Researcher: The target is a cyclic nucleotide-binding domain-containing protein from Fodinibius sp.

Target sequence: METTIERVIFLQGIELFEDISSEQLAHLAGITKSFSADAGQSLFKEGDRSQSMFILINGNVHLLRDGELRKELTESVAIGVWGFFDGEERLMSATCKEESHFLVIDRIDFYDLLEDRVQLSQGLLKYFVKRIRKLTELSDAVV

Starting minibinder: MTERIDSIFDKAWKILKILFDHLDKHRDDPEAQDALRLLEKLFEDNGGDIFADFLKRFKRRKKR

The two are predicted to dock like this:
């Protein structure tokens, strides 16, 4: 994924960014870095400080907690989001099951971008409002 | 006897607080006003229980 345009098109498909305009995604794409991991490579371990977010382009990532597999990710998705915003510890370990390719966003670069771009914060707020609403509905359905 | 604290809800609320604080710094910007209005709608649509708790904790710490 070599051009900014290709990265913008890719980022448009990521659920976390669904409410962010193409113009703002171009700025976000400008702070992304390409990263590849081998089969068996660890992206981060439970308890590590969160310094970056990984966006899976292709591959297979296992999320583990206490040594137990919690989730297998094979679709384009953002990984390590929860601790990314506040810089707290990773909640899970992330290990690649096969060769995997990512875009990486460093936390420092992301916050620098947010300070100057209200529209980015607006889009992220809208996404998280929708997500909390959905989680509340699932909780009500279970009860 | 610890209260059950759902980590996913706690993390989601922390994210909203970070975004809210940033948008509130720019409250004279119409886009920030629109975004803050979305947060208000979340409280209205959910009957306020979960989000009223969040606001009481947030406002109480700011005004003391």
């Amino acid at each position: 994924m070599e051009t900014t345009i290709e990265r913008v098109i890719f980022l448009q498909g990521i659920e976390l960014f669904e409410d962010i305009s193409s113009e703002q995604l171009a700025h976000l794409a400008g702070i992304t870095k390409s990263f590849s991991a081998d089969a068996g490579q660890s992206l981060f371990k439970e308890g590590d400080r969160s310094q970056s977010m990984f966006i899976l382009i292709n591959g297979n990532v296992h999320l583990l907690r206490d040594g137990e597999l919690r989730k297998e990710l094979t679709e384009s998705v953002a990984i390590g989001v929860w601790g990314f915003f506040d810089g707290e510890e990773r909640l899970m370990s992330a290990t690649c099951k096969e060769e995997s390719h990512f875009l990486v966003i460093d936390r420092i670069d992301f916050y620098d971008l947010l300070e100057d771009r209200v529209q980015l914060s607006q889009g992220l707020l809208k996404y998280f409002v929708k997500r909390i609403r959905k989680l509340t509905e699932l909780s009500d359905a279970v009860v | 006897m610890t209260e059950r604290i759902d980590s996913i809800f706690d993390k989601a609320w922390k994210i909203l607080k970070i975004l809210f604080d940033h948008l509130d710094k720019h409250r004279d910007d119409p886009e920030a006003q629109d975004a803050l209005r979305l947060l208000e709608k979340l409280f209205e649509d959910n009957g306020g229980d979960i989000f009223a708790d969040f606001l009481k904790r947030f406002k109480r710490r700011k005004k003391r």

All structures and binding changes here are computed predictions, unconfirmed by measurement.

Would Ile15 to Asp, in the binder's first helix, count as affinity-maturing?

Modeller: No, it is predicted to erode affinity. Neither version has a reliable bound structure, so contacts cannot explain why.

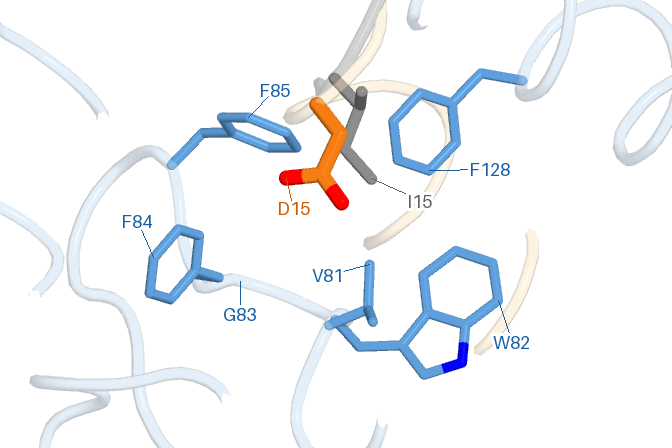
Ile15 to Asp, with the old side chain gray, the new orange, and target residues including Trp82, Phe85 and Phe128 blue. Throughout, dashed lines are the polar contacts of just the one model drawn; the text follows the consensus of the predictions, so the two can differ.

Researcher: Could Leu23 to Phe, further along that helix, weaken the interaction?

Modeller: Yes, it is expected to. The binder's placement remains uncertain, and the starting design stays the baseline.

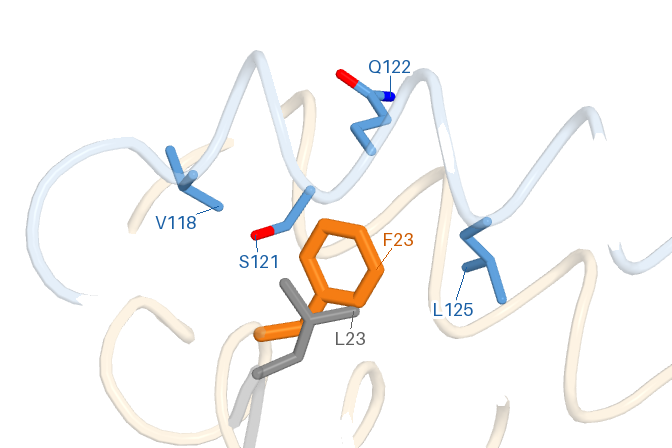
Leu23 to Phe, with target Val118, Ser121, Gln122 and Leu125.

Researcher: Would the binder lose grip with Ile18 to Glu and Lys25 to Leu in the first helix, plus Glu31 to Arg in the second?

Modeller: Yes, its predicted grip loosens, again without a dependable structure to interpret.

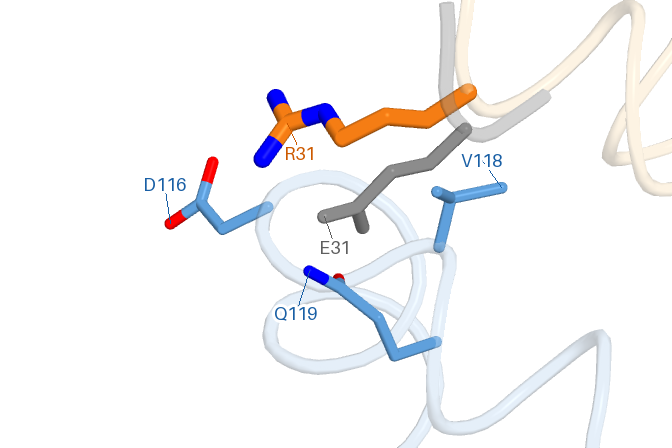
Glu31 to Arg, with the old binder overlaid on the new pose, beside target Asp116, Val118 and Gln119.

Researcher: Should Asp29 to Gln, in a binder loop, be considered a gain-of-binding edit?

Modeller: Yes, it gains predicted binding and becomes the baseline. The binder now adopts a credible pose, with Gln29 grazing target Val118. So little contact explains little, though removing a negative charge may help.

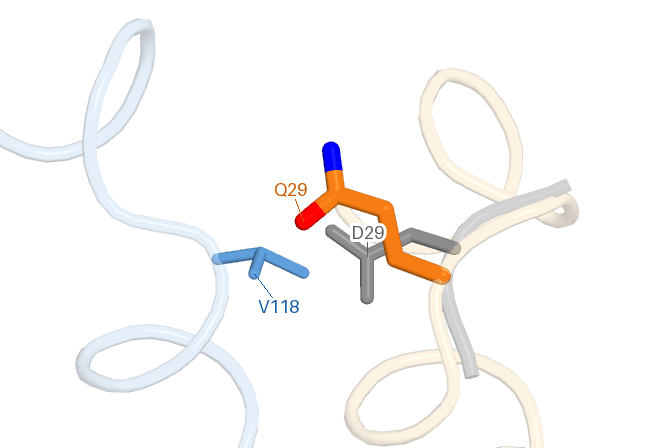
Asp29 to Gln, with target Val118.

Researcher: First-helix Ala12 rests against target Trp82 and Ile132. Does Ala12 to Asp reduce affinity?

Modeller: No, predicted affinity increases, and the edit is kept. Asp12 retains both neighbours and forms a salt bridge with target Arg131, which probably compensates for placing a charge among hydrophobic residues. Binder Phe9 also reaches target Ile132.

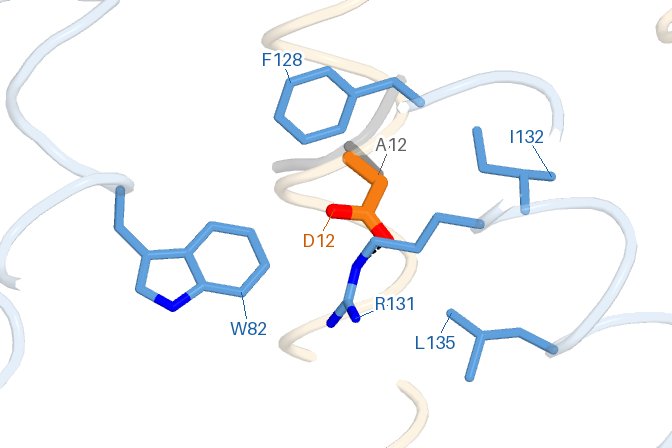
Ala12 to Asp, with target Trp82, Arg131 and Ile132.

Researcher: In the binder, loop residue Arg4 lies near like-charged target Arg70, first-helix Leu16 meets target Leu125, Phe128 and Ile132, and second-helix Asp34 grazes target Gln122. Would Arg4 to Glu, Leu16 to Ala and Asp34 to Glu mature affinity?

Modeller: No, computed affinity stays about flat, so the baseline stands. Glu4 removes the repulsion, Ala16 only brushes target Leu125 and Ile132, and Glu34 has no lasting contact. Charge relief may offset lost packing, but contacts also shift elsewhere.

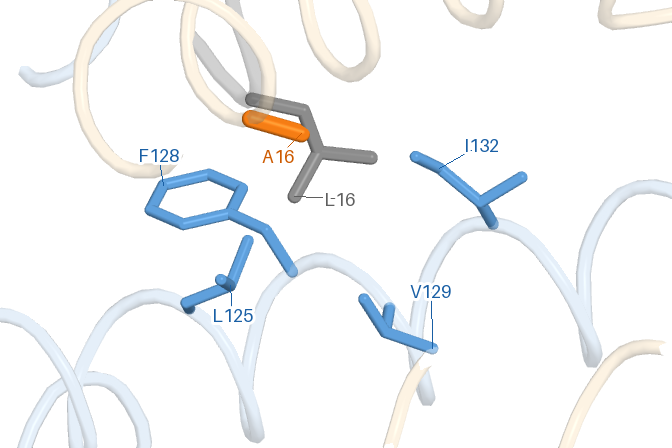
Leu16 to Ala, with target Leu125, Phe128 and Ile132.

Researcher: Second-helix Ala35 sits against target Gln122. Could Ala35 to Leu weaken the interaction?

Modeller: Yes, the predicted weakening is large, and the binder no longer docks convincingly. Leucine may be too bulky for this baseline's fit against the target helix.

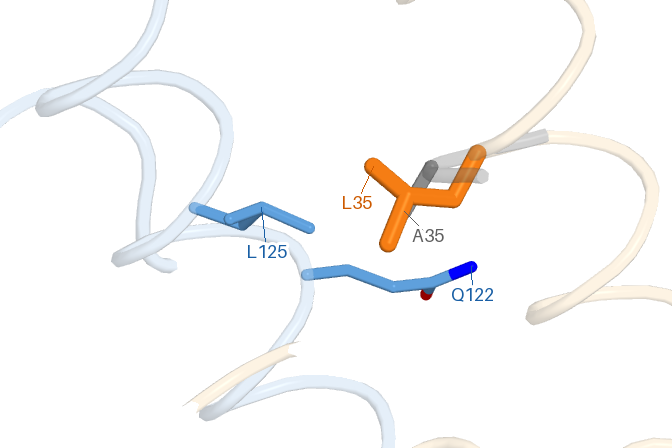
Ala35 to Leu, with target Gln122 and Leu125.

Researcher: Binder Ile15 nestles against target Trp82, Phe85 and Phe128. On the second helix, Glu31 contacts target Val118, Gln119 and Gln122, with a backbone hydrogen bond to the last, while Ala32 grazes target Val118. Would Ile15 to Phe, Glu31 to Thr and Ala32 to Leu cost grip?

Modeller: Yes, the modelled grip loosens greatly, leaving no reliable pose. Crowding by the larger side chains or loss of Glu31's contacts could be responsible; this candidate cannot separate them.

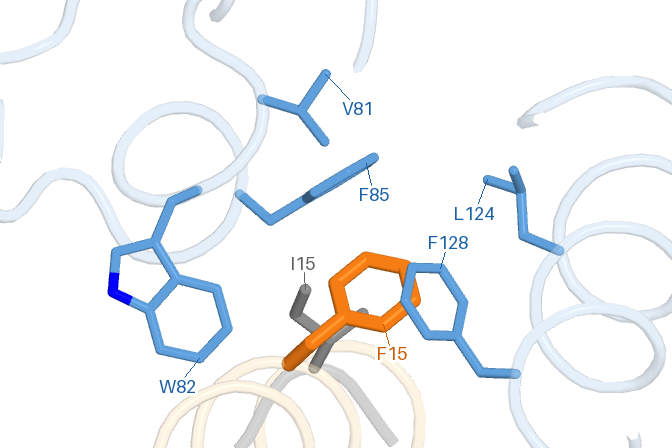
Ile15 to Phe, with target Trp82, Phe85 and Phe128.

Researcher: Second-helix Asn46 hydrogen-bonds to target Thr136. Is Asn46 to Ala a gain-of-binding edit?

Modeller: No, it is predicted to lose binding. Ala46 makes no stable contact, and binder Leu16 leaves target Phe128. A methyl group cannot replace the amide's hydrogen bond, which plausibly explains the loss.

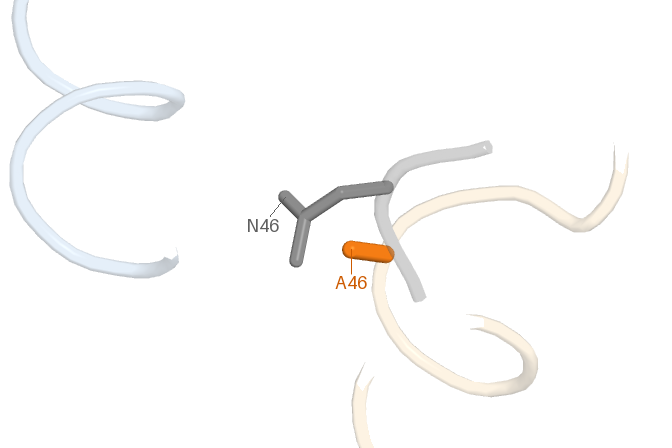
Asn46 to Ala, with the old binder overlaid on the new pose and no target residue near enough to draw.

Researcher: Second-helix Leu42 lies against target Val129, Ile132 and Arg133. Does Leu42 to Ala reduce affinity?

Modeller: Yes, predicted affinity decreases. Ala42 only skims target Val129 and Arg133, and binder Leu16, His22 and Glu31 each lose a packing contact, although His22 gains a hydrogen bond. In this pose, leucine seems to provide useful hydrophobic support.

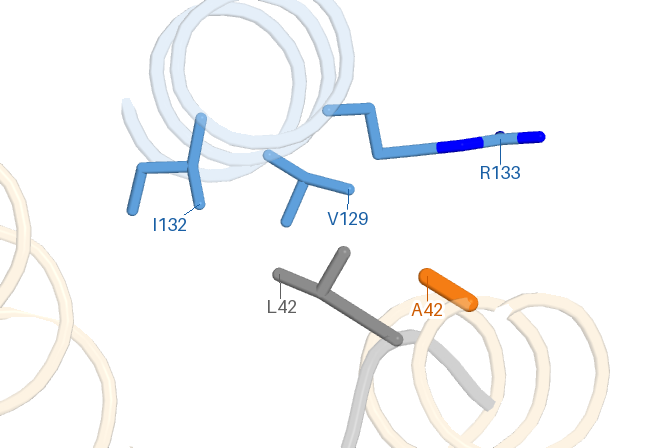
Leu42 to Ala, with target Val129, Ile132 and Arg133.

Researcher: On the binder's first helix, Lys11 touches target Trp82 and Leu91, Asp12 pairs with target Arg131, and His26 meets target Val118. Would Lys11 to Arg, Asp12 to Tyr and His26 to Ser mature affinity?

Modeller: No, expected affinity is about level, and none is kept. Arg11 adds a salt bridge to target Asp86, and Ser26 still meets target Val118. Tyr12 gives up its bridge but adds packing with target Phe128 and Leu135. These trades may cancel.

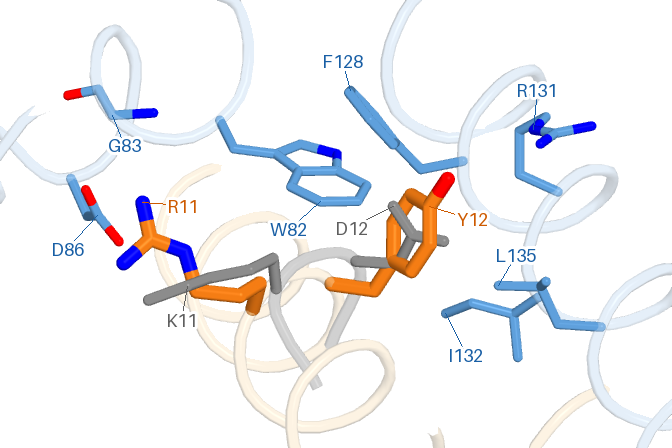
Asp12 to Tyr and Lys11 to Arg, with target Trp82, Asp86, Phe128 and Arg131.

Researcher: Binder Gln29 and Ala32 both graze target Val118, and binder Leu42 still meets target Val129, Ile132 and Arg133. Could Gln29 to Asp, Ala32 to Tyr and Leu42 to Tyr weaken the interaction?

Modeller: Yes, severely in the prediction, with no trustworthy pose left. Undoing the helpful loop edit is one suspect, but two bulky rings may also obstruct docking.

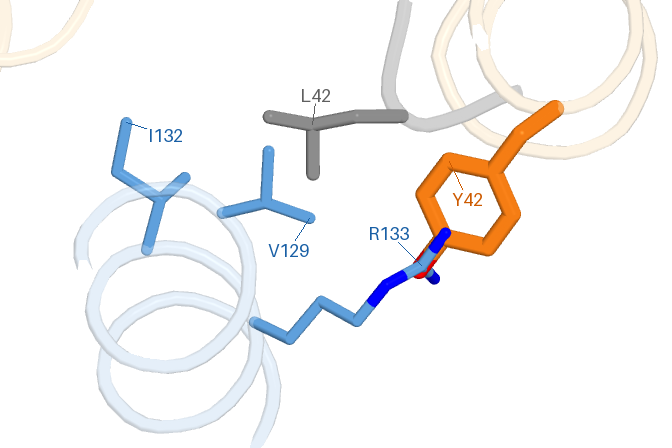
Leu42 to Tyr, overlaid on the earlier design's pose, with target Val129, Ile132 and Arg133.

Researcher: First-helix Ser7 has no lasting contact, binder Leu23 meets target Ser121, Gln122 and Leu125, and second-helix Leu38 leans on target Lys126. Would Ser7 to Glu, Leu23 to Phe and Leu38 to Asp loosen the grip?

Modeller: No, the predicted grip tightens greatly, and all three enter the baseline. Glu7 forms a salt bridge with target Arg65, Phe23 covers target Val118, Ser121 and Leu125, and Asp38 hydrogen-bonds to target Gln122. The acids plausibly suit these polar surroundings, but no edit can take sole credit. Phe23 alone was unfavorable in the starting design, so it either depends on context or is outweighed here.

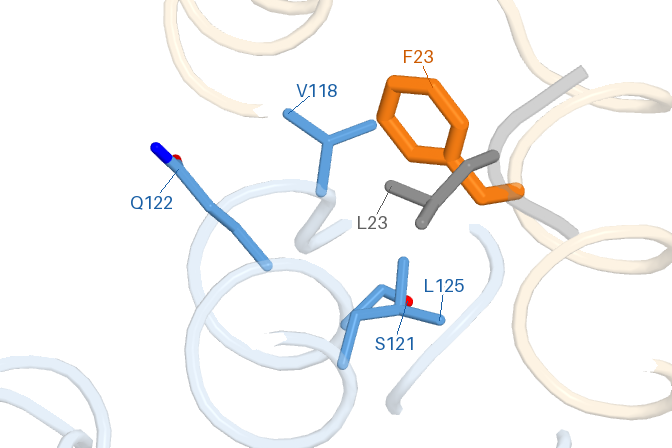
Leu23 to Phe, with target Val118, Ser121, Gln122 and Leu125.

Researcher: With that ring against target Val118, Ser121 and Leu125, should Phe23 to Tyr gain binding?

Modeller: No, computed binding falls. Tyr23 contacts target Gln122 instead of Ser121, while binder Asp38 loses its hydrogen bond to that glutamine. The added hydroxyl may disturb the local fit.

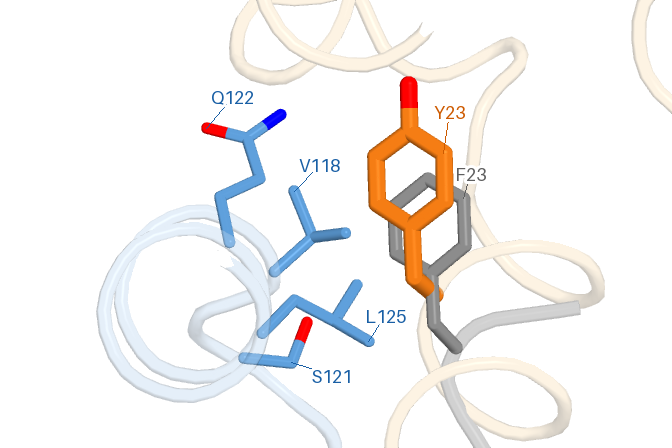
Phe23 to Tyr, with target Val118, Ser121, Gln122 and Leu125.

Researcher: Binder Leu42 now rests on target Lys126 and Val129. Does Leu42 to Ala reduce affinity on this baseline?

Modeller: No, predicted affinity increases, and the edit is kept. Ala42 only brushes those residues, but binder Asp38 gains a salt bridge to target Lys126, and binder Ala35 meets target Gln122. Trimming leucine probably makes room for the charge pair, which was unavailable when binder position 38 was leucine.

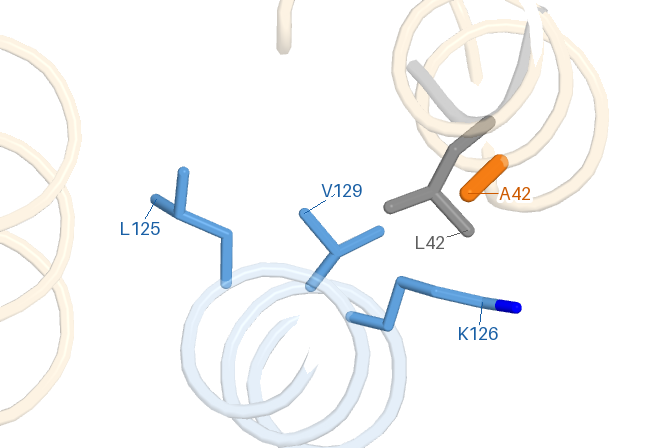
Leu42 to Ala, with target Leu125, Lys126 and Val129.

Researcher: Binder Ile15 contacts target Trp82, Phe85 and Phe128; on the second helix, Ala35 meets target Gln122 and Asp45 grazes target Arg133. Would Ile15 to Val, Ala35 to Leu and Asp45 to Glu mature affinity?

Modeller: No, modelled affinity stays roughly flat, and the baseline holds. Val15 keeps all three aromatic partners, Leu35 reaches target Val118, Gln119 and Gln122, and Glu45 has no stable partner. Binder Asp38 and Leu39 lose packing against target Lys126, perhaps offsetting the gains. Leu35 is accommodated this time, possibly because other edits have changed the fit.

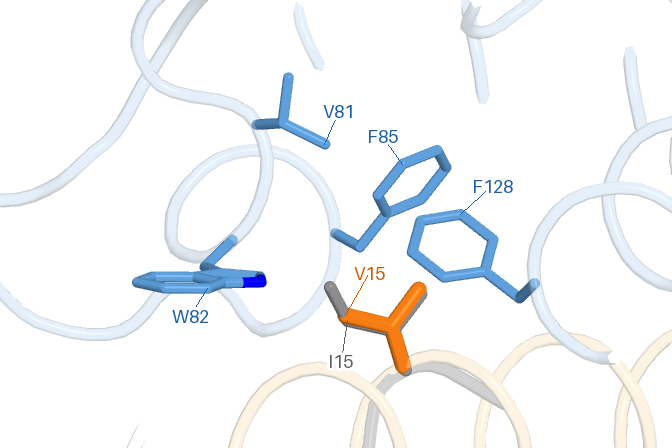
Ile15 to Val, with target Val81, Trp82, Phe85 and Phe128.

Researcher: Which candidate is best overall?

Modeller: The one carrying Ser7 to Glu, Ala12 to Asp, Leu23 to Phe, Asp29 to Gln, Leu38 to Asp and Leu42 to Ala. It is predicted to bind far better than the start, with a well-defined interface.

Final sequence: MTERIDEIFDKDWKILKILFDHFDKHRDQPEAQDALRDLEKAFEDNGGDIFADFLKRFKRRKKR

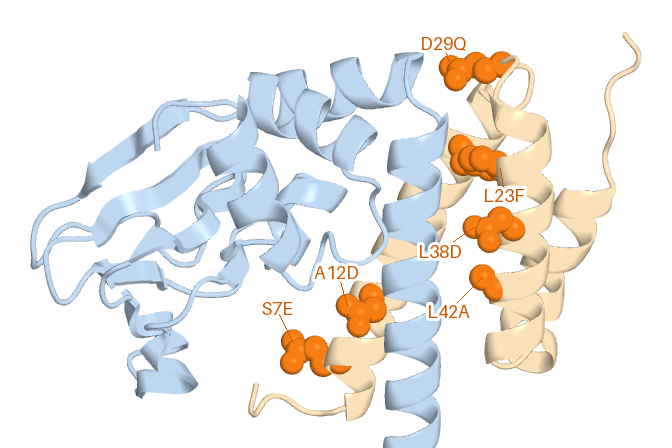
The final complex, with the target pale blue, the binder pale orange and side chains that differ from the start as orange spheres.

Researcher: What does this target want from a binder?

Modeller: The predictions favor a hydrophobic helix face, with binder Phe9, Ile15, Leu16, Leu19 and Phe23 covering the patch around target Trp82, Phe85, Leu125, Phe128 and Ile132. Around it, they favor acids facing basic residues: binder Glu7, Asp12 and Asp38 pair with target Arg65, Arg131 and Lys126, respectively. They also prefer glutamine to aspartate at binder position 29, and asparagine to alanine at 46.

They disfavor tyrosine at binder position 23 and, in the starting design, aspartate at 15. Bulk at 32 is suspect, though tried only alongside other edits. Size on the second helix depends on context: leucine at 35 ranges from disruptive to tolerated, and alanine at 42 is favored only in the design where Asp38 can reach target Lys126.